Researcher: The target is a BetI-type transcriptional repressor C-terminal domain-containing protein from Pseudomonas.

Target sequence: MGIEGFKATWQAQIPELSKRIKANWYRQLTAVSASPTPAAATEAALIAKGYLVGLLDAEAIDEPAASLLGGYLVHIEQDVMARLGSS

Starting nanobody: DVQLVESGGGSVQAGGSLRLSCAASGRTSSILAVAWFRQAPGKEREFVVAIYKYNGYTSYADSVKGRFTISVDNAKDTVYLQMNSLKPEDTAVYYCAALAPPRGGGGFEDYWGLGTQVTVSS

Computed backbone of the complex, before any changes:
């Protein structure tokens, strides 16, 4: 199993979300990245984290998937905070 | 662009211990997860352990549970693999890998080190 096998193994922990869940998740990430103030970004990120916990509790995603999606959310939040702080 | 450099490999007798290090540089704040993989001669590369940045979740392959421990020093951007109770079957090249969003966004991209040799003799 080379790099392709690693990607398949690691990618298998990334959820195959339903069309509706995927659209809602993307909408929440967009709300974070488009936030006009740090307070708005924090609020949007907290809402997105709550949605993620709901998906985990409903067993729509597992722990590795939640960990990756949560990390991606934090990454986007950090990027938007850096942008807002450099204005 | 994330760069990963493994170190700490070597030769040890069965039952011994080694600690591997994976030093990350570049876009290290973008790393979402780090894993160790290994490849023995004539075998395919296999998963050993992963650690996820968001919540510290760890996942171990069954063959190493209870013997190997992954840990992170965020101040040094370094991930460690403590390998105890080593067996000849653990002989392999050990690779560090990281997942991060690509520059430009969208999806996940993996980065790999060049590997470090671990040899366990009976």
């Amino acid at each position: 199993m080379g790099i392709e096998g690693f990607k398949a193994t690691w990618q298998a922990q990334i959820p195959e979300l339903s069309k509706r869940i995927k659209a809602n998740w993307y909408r929440q990430l967009t709300a974070v990245s488009a936030s006009p103030t740090p307070a708005a970004a924090t609020e949007a990120a907290l809402i997105a984290k709550g949605y993620l916990v709901g998906l985990l509790d409903a067993e729509a995603i597992d722990e590795p998937a939640a960990s990756l999606l949560g990390g991606y959310l934090v990454h986007i939040e950090q990027d938007v905070m850096a942008r807002l702080g450099s204005s | 662009d994330v760069q990963l450099v493994e170190s700490g490999g070597g030769s040890v007798q069965a039952g011994g211990s080694l600690r591997l290090s994976c030093a990350a540089s570049g876009r290290t704040s973008s790393i979402l997860a780090v894993a160790w993989f290994r490849q023995a001669p004539g075998k395919e590369r296999e998963f050993v352990v992963a650690i996820y940045k968001y919540n510290g979740y760890t996942s171990y392959a069954d063959s190493v549970k209870g013997r190997f421990t992954i840990s992170v020093d965020n101040a040094k951007d370094t991930v460690y693999l403590q390998m105890n109770s080593l067996k000849p079957e653990d002989t392999a090249v050990y690779y560090c890998a990281a997942l991060a969003p690509p520059r430009g966004g969208g999806g996940f991209e993996d980065y790999w080190g060049l590997g470090t040799q671990v040899t366990v003799s009976s």

Modeller: All structures and effects on binding discussed here are computed, not measured.

Researcher: Numbering sequentially along each chain, the first round changes the binder by Y52D, Y54R and G107A. What happens?

Modeller: Tyr52 hydrogen-bonds to target Gln13 and rests on Ser67 and Leu68. Binder Tyr54 covers target Ser67, Gly70, Gly71 and Val74, while Gly107 grazes target Tyr72. Predicted binding is much weaker, with no reliable pose. Two charged side chains probably suit this largely uncharged helical surface less well than aromatic rings.

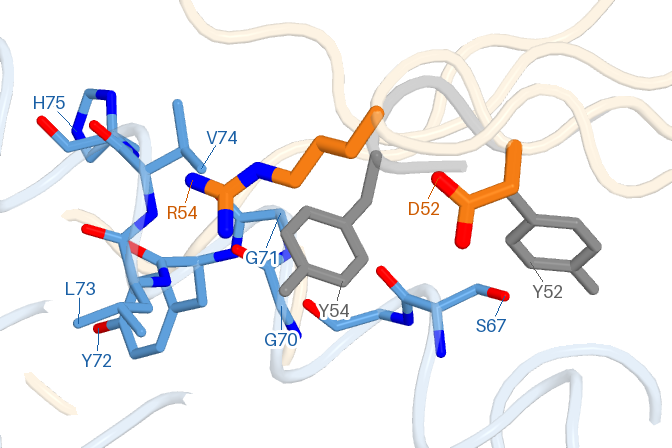
Y54R and Y52D on the earlier pose near target Ser67, Leu68 and Val74, with old side chains gray, new ones orange and target residues blue. Here and below, any dashes link polar atoms that lie close in one sampled model; the text goes by what most predictions agree on, which may be fewer bonds.

Researcher: What about G107L with F108G?

Modeller: Gly107 lies at the edge of target Tyr72, and Phe108 leans on target Ile14. The variant is a poorer predicted binder, and its placement is uncertain. Removing the ring may cost hydrophobic contact, and leucine may restrict a loop that needs glycine's flexibility.

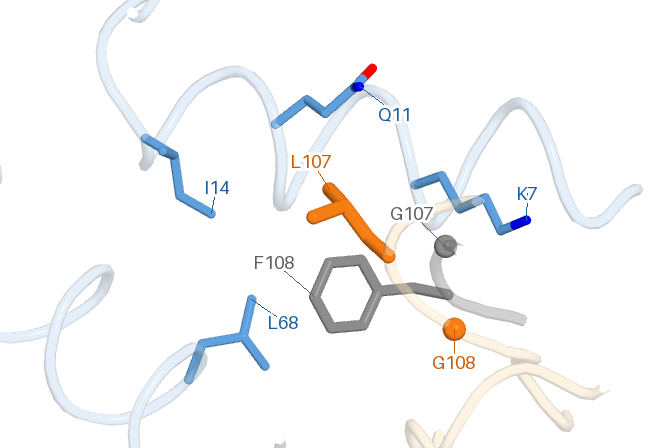
F108G and G107L beside target Gln11, Ile14 and Leu68.

Researcher: And Y57F with A98P?

Modeller: Tyr57 lies against target Glu63 and Pro64, and Ala98 hardly reaches target Trp10. The pair is predicted to diminish binding sharply, leaving no dependable pose. Proline could distort the base of CDR3, the third binding loop, though the lost tyrosine hydroxyl may also matter.

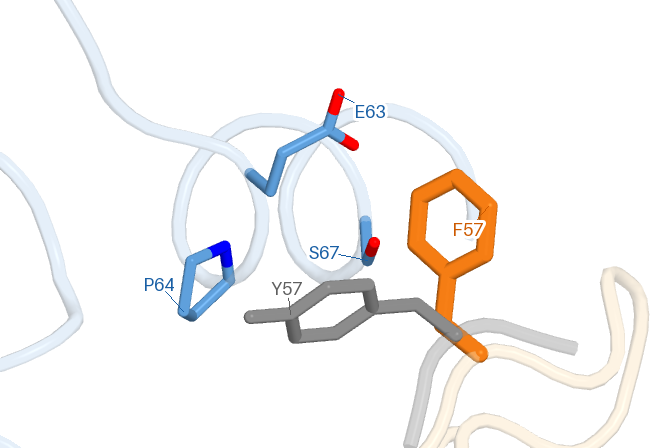
Y57F on the earlier pose, near target Glu63, Pro64 and Ser67.

Researcher: How do Y54H, A98V and L99M fare?

Modeller: Tyr54 spans the target helix from Ser67 to Val74, Ala98 skims target Trp10, and Leu99 contacts target Trp10 and Leu68. Predicted binding is weaker. Without a trustworthy pose, the contacts cannot say which change is responsible.

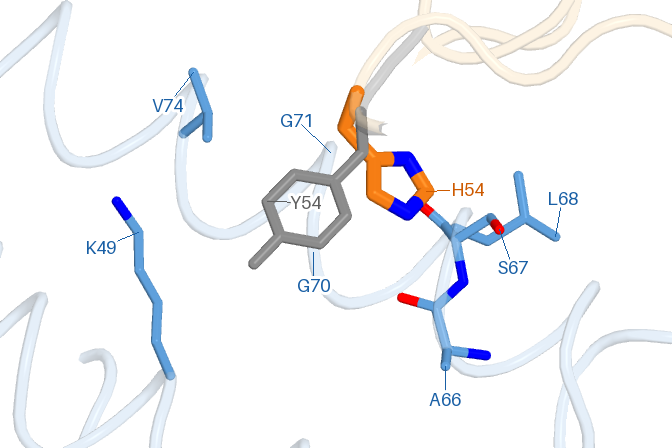
Y54H on the earlier pose, near target Ser67, Gly71 and Val74.

Researcher: Suppose Y54H comes with V34M and G106W.

Modeller: Tyr54 sits on that same helix, while Val34 and Gly106 only brush target Trp10 and Tyr72, respectively. This is a better predicted binder and replaces the starting design as the reference.

Binder Trp106 now reaches target Tyr26, Leu29, Thr30, Tyr72 and Ile76, with a hydrogen bond to Thr30. Its large indole ring plausibly suits this mostly hydrophobic patch while offering a polar NH. Binder His54 hydrogen-bonds to the backbone of target Ser67 and Gly71, and Met34 stays marginal. Elsewhere, binder Tyr52 loses its bond to target Gln13. The tryptophan and histidine both look useful, but neither is tested alone.

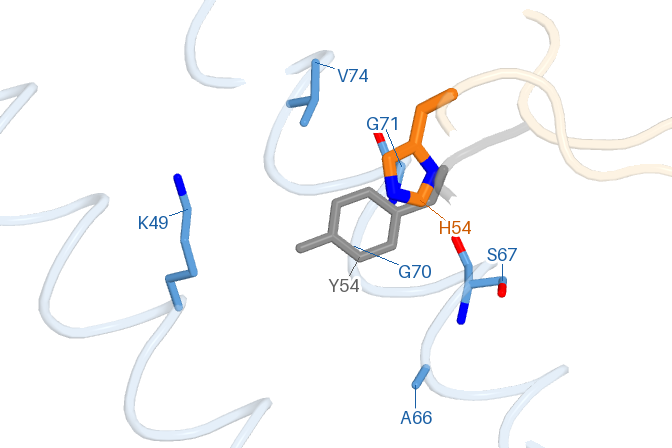
Y54H beside target Ser67, Gly70, Gly71 and Val74.

Researcher: From there, what do L32I, A33F and G107S do?

Modeller: Leu32 touches target Leu68 and Tyr72, Ala33 sits against target Trp10, and the Gly107 backbone hydrogen-bonds to target Tyr72. Predicted binding is far weaker. Ile32 meets target Gly71 and Tyr72, Phe33 contacts target Phe6 instead of Trp10, and Ser107 loses the hydrogen bond. Binder Ala35 also leaves Trp10, and His54 loses its bond to target Ser67. Added bulk may be displacing a close fit.

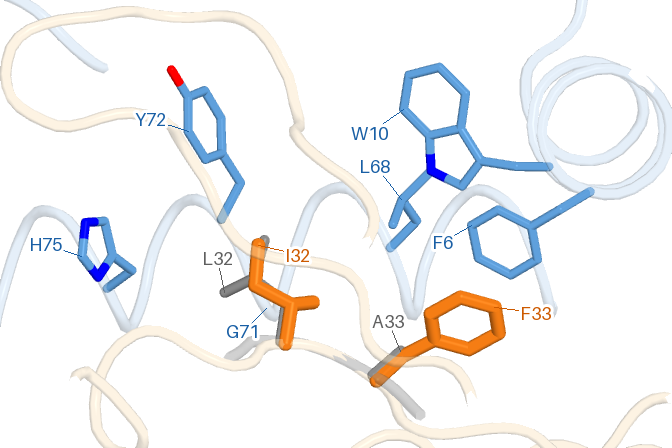
L32I and A33F among target Phe6, Trp10, Leu68 and Tyr72.

Researcher: What comes of N55D with L99M?

Modeller: Asn55 hydrogen-bonds to target Ser67, and Leu99 bridges target Trp10 and Leu68. The result is a much poorer predicted binder with no settled pose. Both changes are chemically modest, and the contacts offer no explanation.

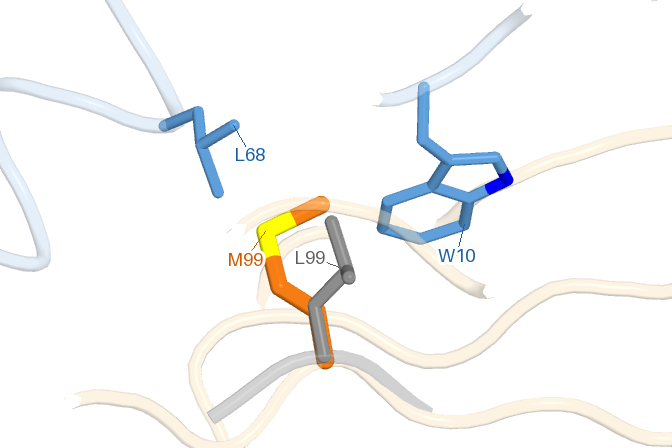
L99M on the earlier pose, near target Trp10 and Leu68.

Researcher: And L99M with D110E?

Modeller: Leu99 has those same partners, and Asp110 rests against target Lys7. This pair is predicted to boost binding, so both changes enter the reference.

Met99 keeps leucine's contacts and adds target Gln11. Glu110 lies along target Trp10 and Gln11, hydrogen-bonding to the backbone of both and to the Gln11 side chain, although binder Phe108 leaves target Ile14. Glutamate's extra carbon probably brings its carboxylate within reach of these partners. Since L99M also appears in poorer variants, its value may depend on the accompanying changes.

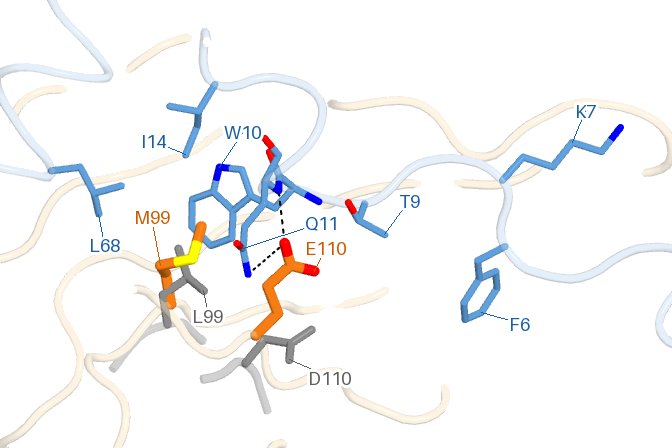
D110E and L99M beside target Lys7, Trp10, Gln11 and Leu68.

Researcher: What about A98V, P102R and R103P?

Modeller: Ala98 grazes target Trp10, Pro102 grazes target Tyr72, and Arg103 has no consistent partner. Predicted binding is essentially unchanged, and the reference stays. Val98 remains marginal and neither Arg102 nor Pro103 holds a contact, though binder Phe108 gains target Leu69. These positions may tolerate the changes because they contribute little to the interface.

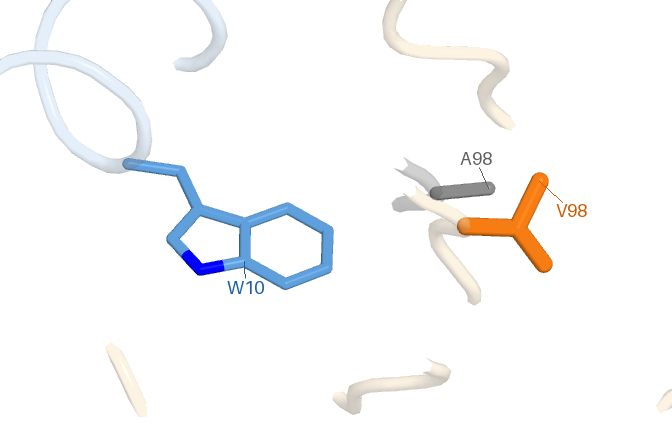
A98V beside target Trp10.

Researcher: How does Y57K with G107V turn out?

Modeller: Tyr57 covers target Glu63, Pro64 and Ser67, and Gly107 makes its backbone bond to target Tyr72. Predicted binding is much weaker, and no clear pose emerges. Lysine might seem a match for Glu63, but it lacks a flat ring to lay against Pro64. Valine could also strain the loop.

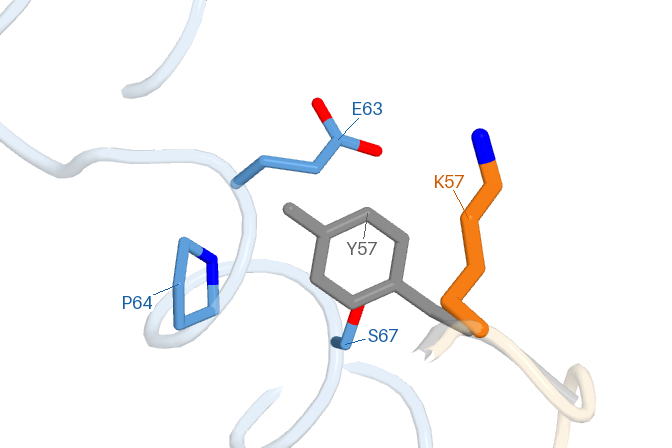
Y57K on the earlier pose, near target Glu63, Pro64 and Ser67.

Researcher: What follows from Y52H, W106G and E110D?

Modeller: Tyr52 contacts target Pro64, Ser67 and Leu68, Trp106 covers the patch around target Tyr26, and Glu110 bonds to target Trp10 and Gln11. Together the changes are predicted to diminish binding greatly. New contacts cannot be assigned, but every side chain shrinks, probably sacrificing both buried surface and hydrogen-bonding reach.

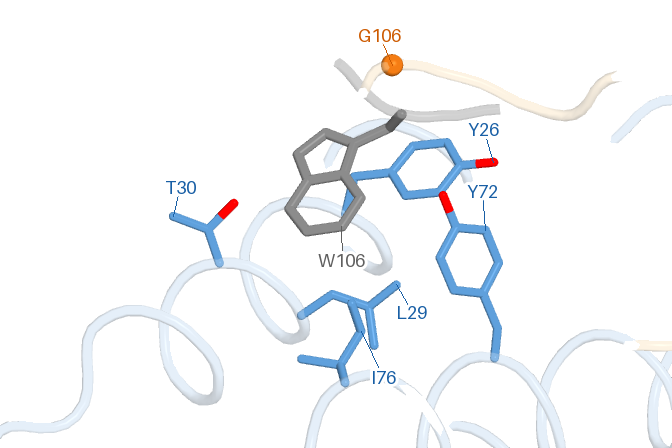
W106G on the earlier pose, near target Tyr26, Leu29, Thr30, Tyr72 and Ile76.

Researcher: And L32V, Y57W and E110D?

Modeller: Leu32 meets target Leu68, Gly71 and Tyr72, Tyr57 lies over target Pro64 and its neighbors, and Glu110 holds target Trp10 and Gln11. This is a far poorer predicted binder, without a reliable placement. Valine and aspartate may fall short of their partners, while tryptophan may be too bulky.

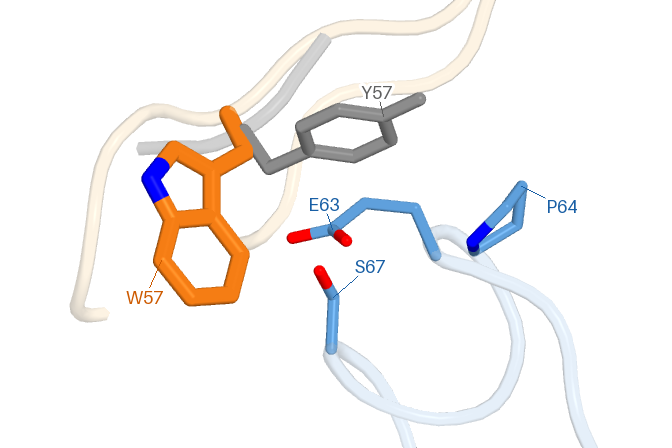
Y57W on the earlier pose, near target Glu63, Pro64 and Ser67.

Researcher: What do S59P, M99I and E110I give?

Modeller: Ser59 just brushes target Pro64. Met99 and Glu110 share target Trp10 and Gln11, with the methionine also reaching Leu68. Predicted binding is much weaker, and the pose is unresolved. Isoleucine's side chain cannot make glutamate's hydrogen bonds, and branching at 99 or proline at 59 could add strain.

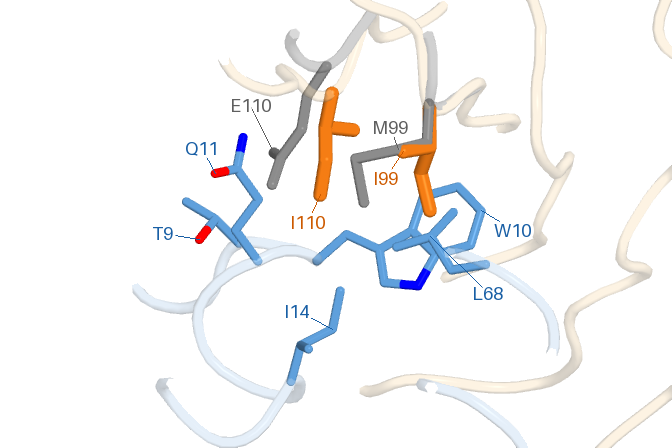
E110I and M99I on the earlier pose, near target Trp10, Gln11 and Leu68.

Researcher: How about P101V, F108Q and E110Y?

Modeller: Pro101 rests on target Tyr72 and His75. Phe108 contacts target Leu68 and Tyr72 and bonds through its backbone to Gln11, while Glu110 bonds to target Trp10 and Gln11. The combination is predicted to diminish binding.

Val101 keeps proline's partners, Gln108 hydrogen-bonds to target Tyr72, and Tyr110 lies against target Lys7 and Trp10 without glutamate's bonds. Binder Met99 also loses target Leu68. The new contacts apparently fail to compensate for the lost packing and polar network.

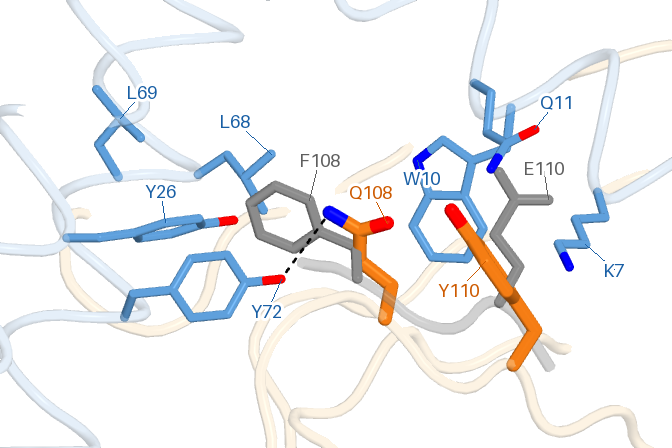
E110Y and F108Q among target Lys7, Trp10, Gln11, Leu68 and Tyr72.

Researcher: What if N55D, A98V and P102R are combined?

Modeller: Asn55 hydrogen-bonds to target Ser67, while Ala98 and Pro102 skim target Trp10 and Tyr72, respectively. Predicted binding is stronger, making this the reference. Asp55 keeps the bond, Val98 and Arg102 remain peripheral, and binder Phe108 gains target Leu69.

The contacts do not really explain the gain. The Leu69 contact also appears in the neutral round containing A98V and P102R, and N55D fares badly in its earlier pairing with L99M, so context seems to matter.

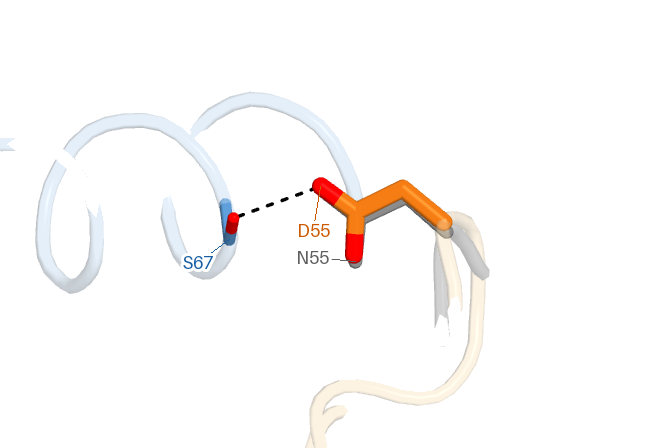
N55D beside target Ser67.

Researcher: What happens with S29D and E110Y?

Modeller: Binder Ser29 has no lasting contact, whereas Glu110 touches target Ala8, Trp10 and Gln11 and bonds to the backbone of the latter two. The variant is a much poorer predicted binder with no convincing pose. Losing glutamate's bonds is a likely cause, though the added charge at 29 cannot be excluded.

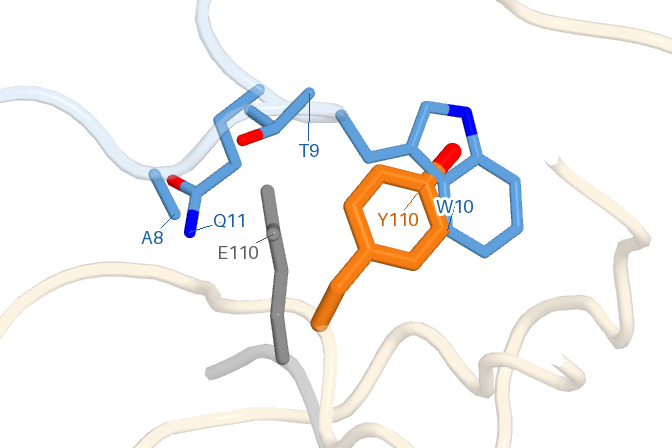
E110Y on the earlier pose, near target Ala8, Thr9, Trp10 and Gln11.

Researcher: And L32F, A33D and F108I?

Modeller: Leu32 and Phe108 both contact target Leu68 and Tyr72, with Phe108 also engaging target Leu69 and Gln11. Ala33 adjoins target Trp10. Predicted binding is far weaker, and placement is uncertain. Aspartate may bury a charge against the tryptophan, while the other changes could upset the hydrophobic fit.

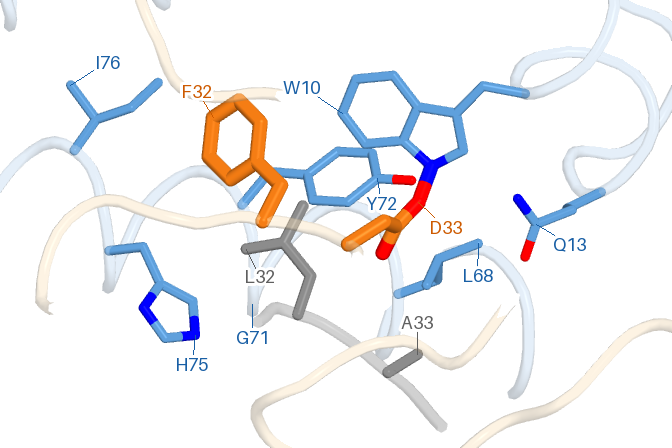
L32F and A33D among target Trp10, Leu68, Gly71 and Tyr72.

Researcher: What is the effect of A33V, M99L and W106Y?

Modeller: Ala33 touches target Trp10, Met99 spans target Trp10, Gln11 and Leu68, and Trp106 occupies its hydrophobic patch, bonded to target Thr30. These changes are predicted to diminish binding severely, with no dependable pose. Tyrosine may cover the patch less fully, valine may crowd Trp10, and leucine may give up Gln11.

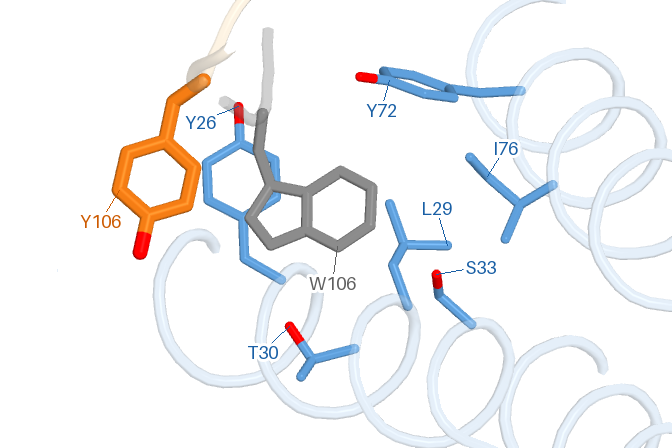
W106Y on the earlier pose, near target Tyr26, Leu29, Thr30, Tyr72 and Ile76.

Researcher: Which design comes out best overall?

Modeller: The one carrying V34M, Y54H, N55D, A98V, L99M, P102R, G106W and D110E. Its predicted binding is far stronger than the starting design's, with moderate confidence in the modelled interface.

Its sequence: DVQLVESGGGSVQAGGSLRLSCAASGRTSSILAMAWFRQAPGKEREFVVAIYKHDGYTSYADSVKGRFTISVDNAKDTVYLQMNSLKPEDTAVYYCAVMAPRRGGWGFEEYWGLGTQVTVSS

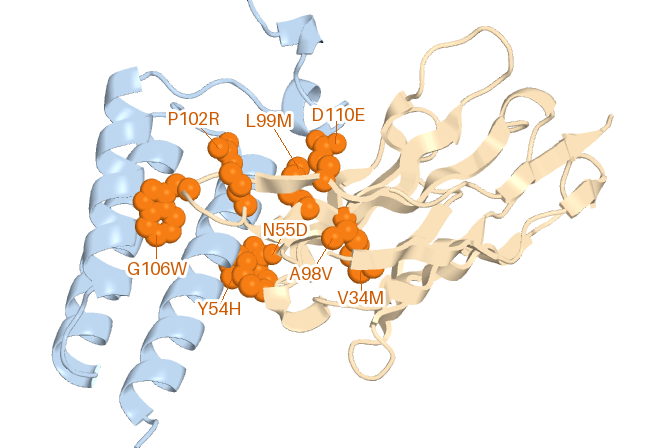
The whole final complex, with the target pale blue, the binder pale orange and side chains that differ from the start as orange spheres.

Researcher: So what does this target want from a binder?

Modeller: The predictions favor tryptophan at binder position 106 for the patch formed by target Tyr26, Leu29, Thr30, Tyr72 and Ile76. Around target Trp10 and Gln11, they favor glutamate's hydrogen-bonding reach at binder 110, flexible methionine at 99 and small alanine at 33.

Along the target helix from Glu63 to His75, the preferred binder places tyrosine rings at 52 and 57, hydrogen-bonding side chains at 54 and 55, and hydrophobic Leu32, Pro101 and Phe108. It keeps Gly107, whose backbone bonds to target Tyr72.

The predictions disfavor combinations that shrink binder Trp106, replace Glu110, enlarge Ala33 or Gly107, strip the rings from 52, 57 or 108, or put proline at 59 or 98. Because every round combines changes, these preferences for individual positions remain inferences.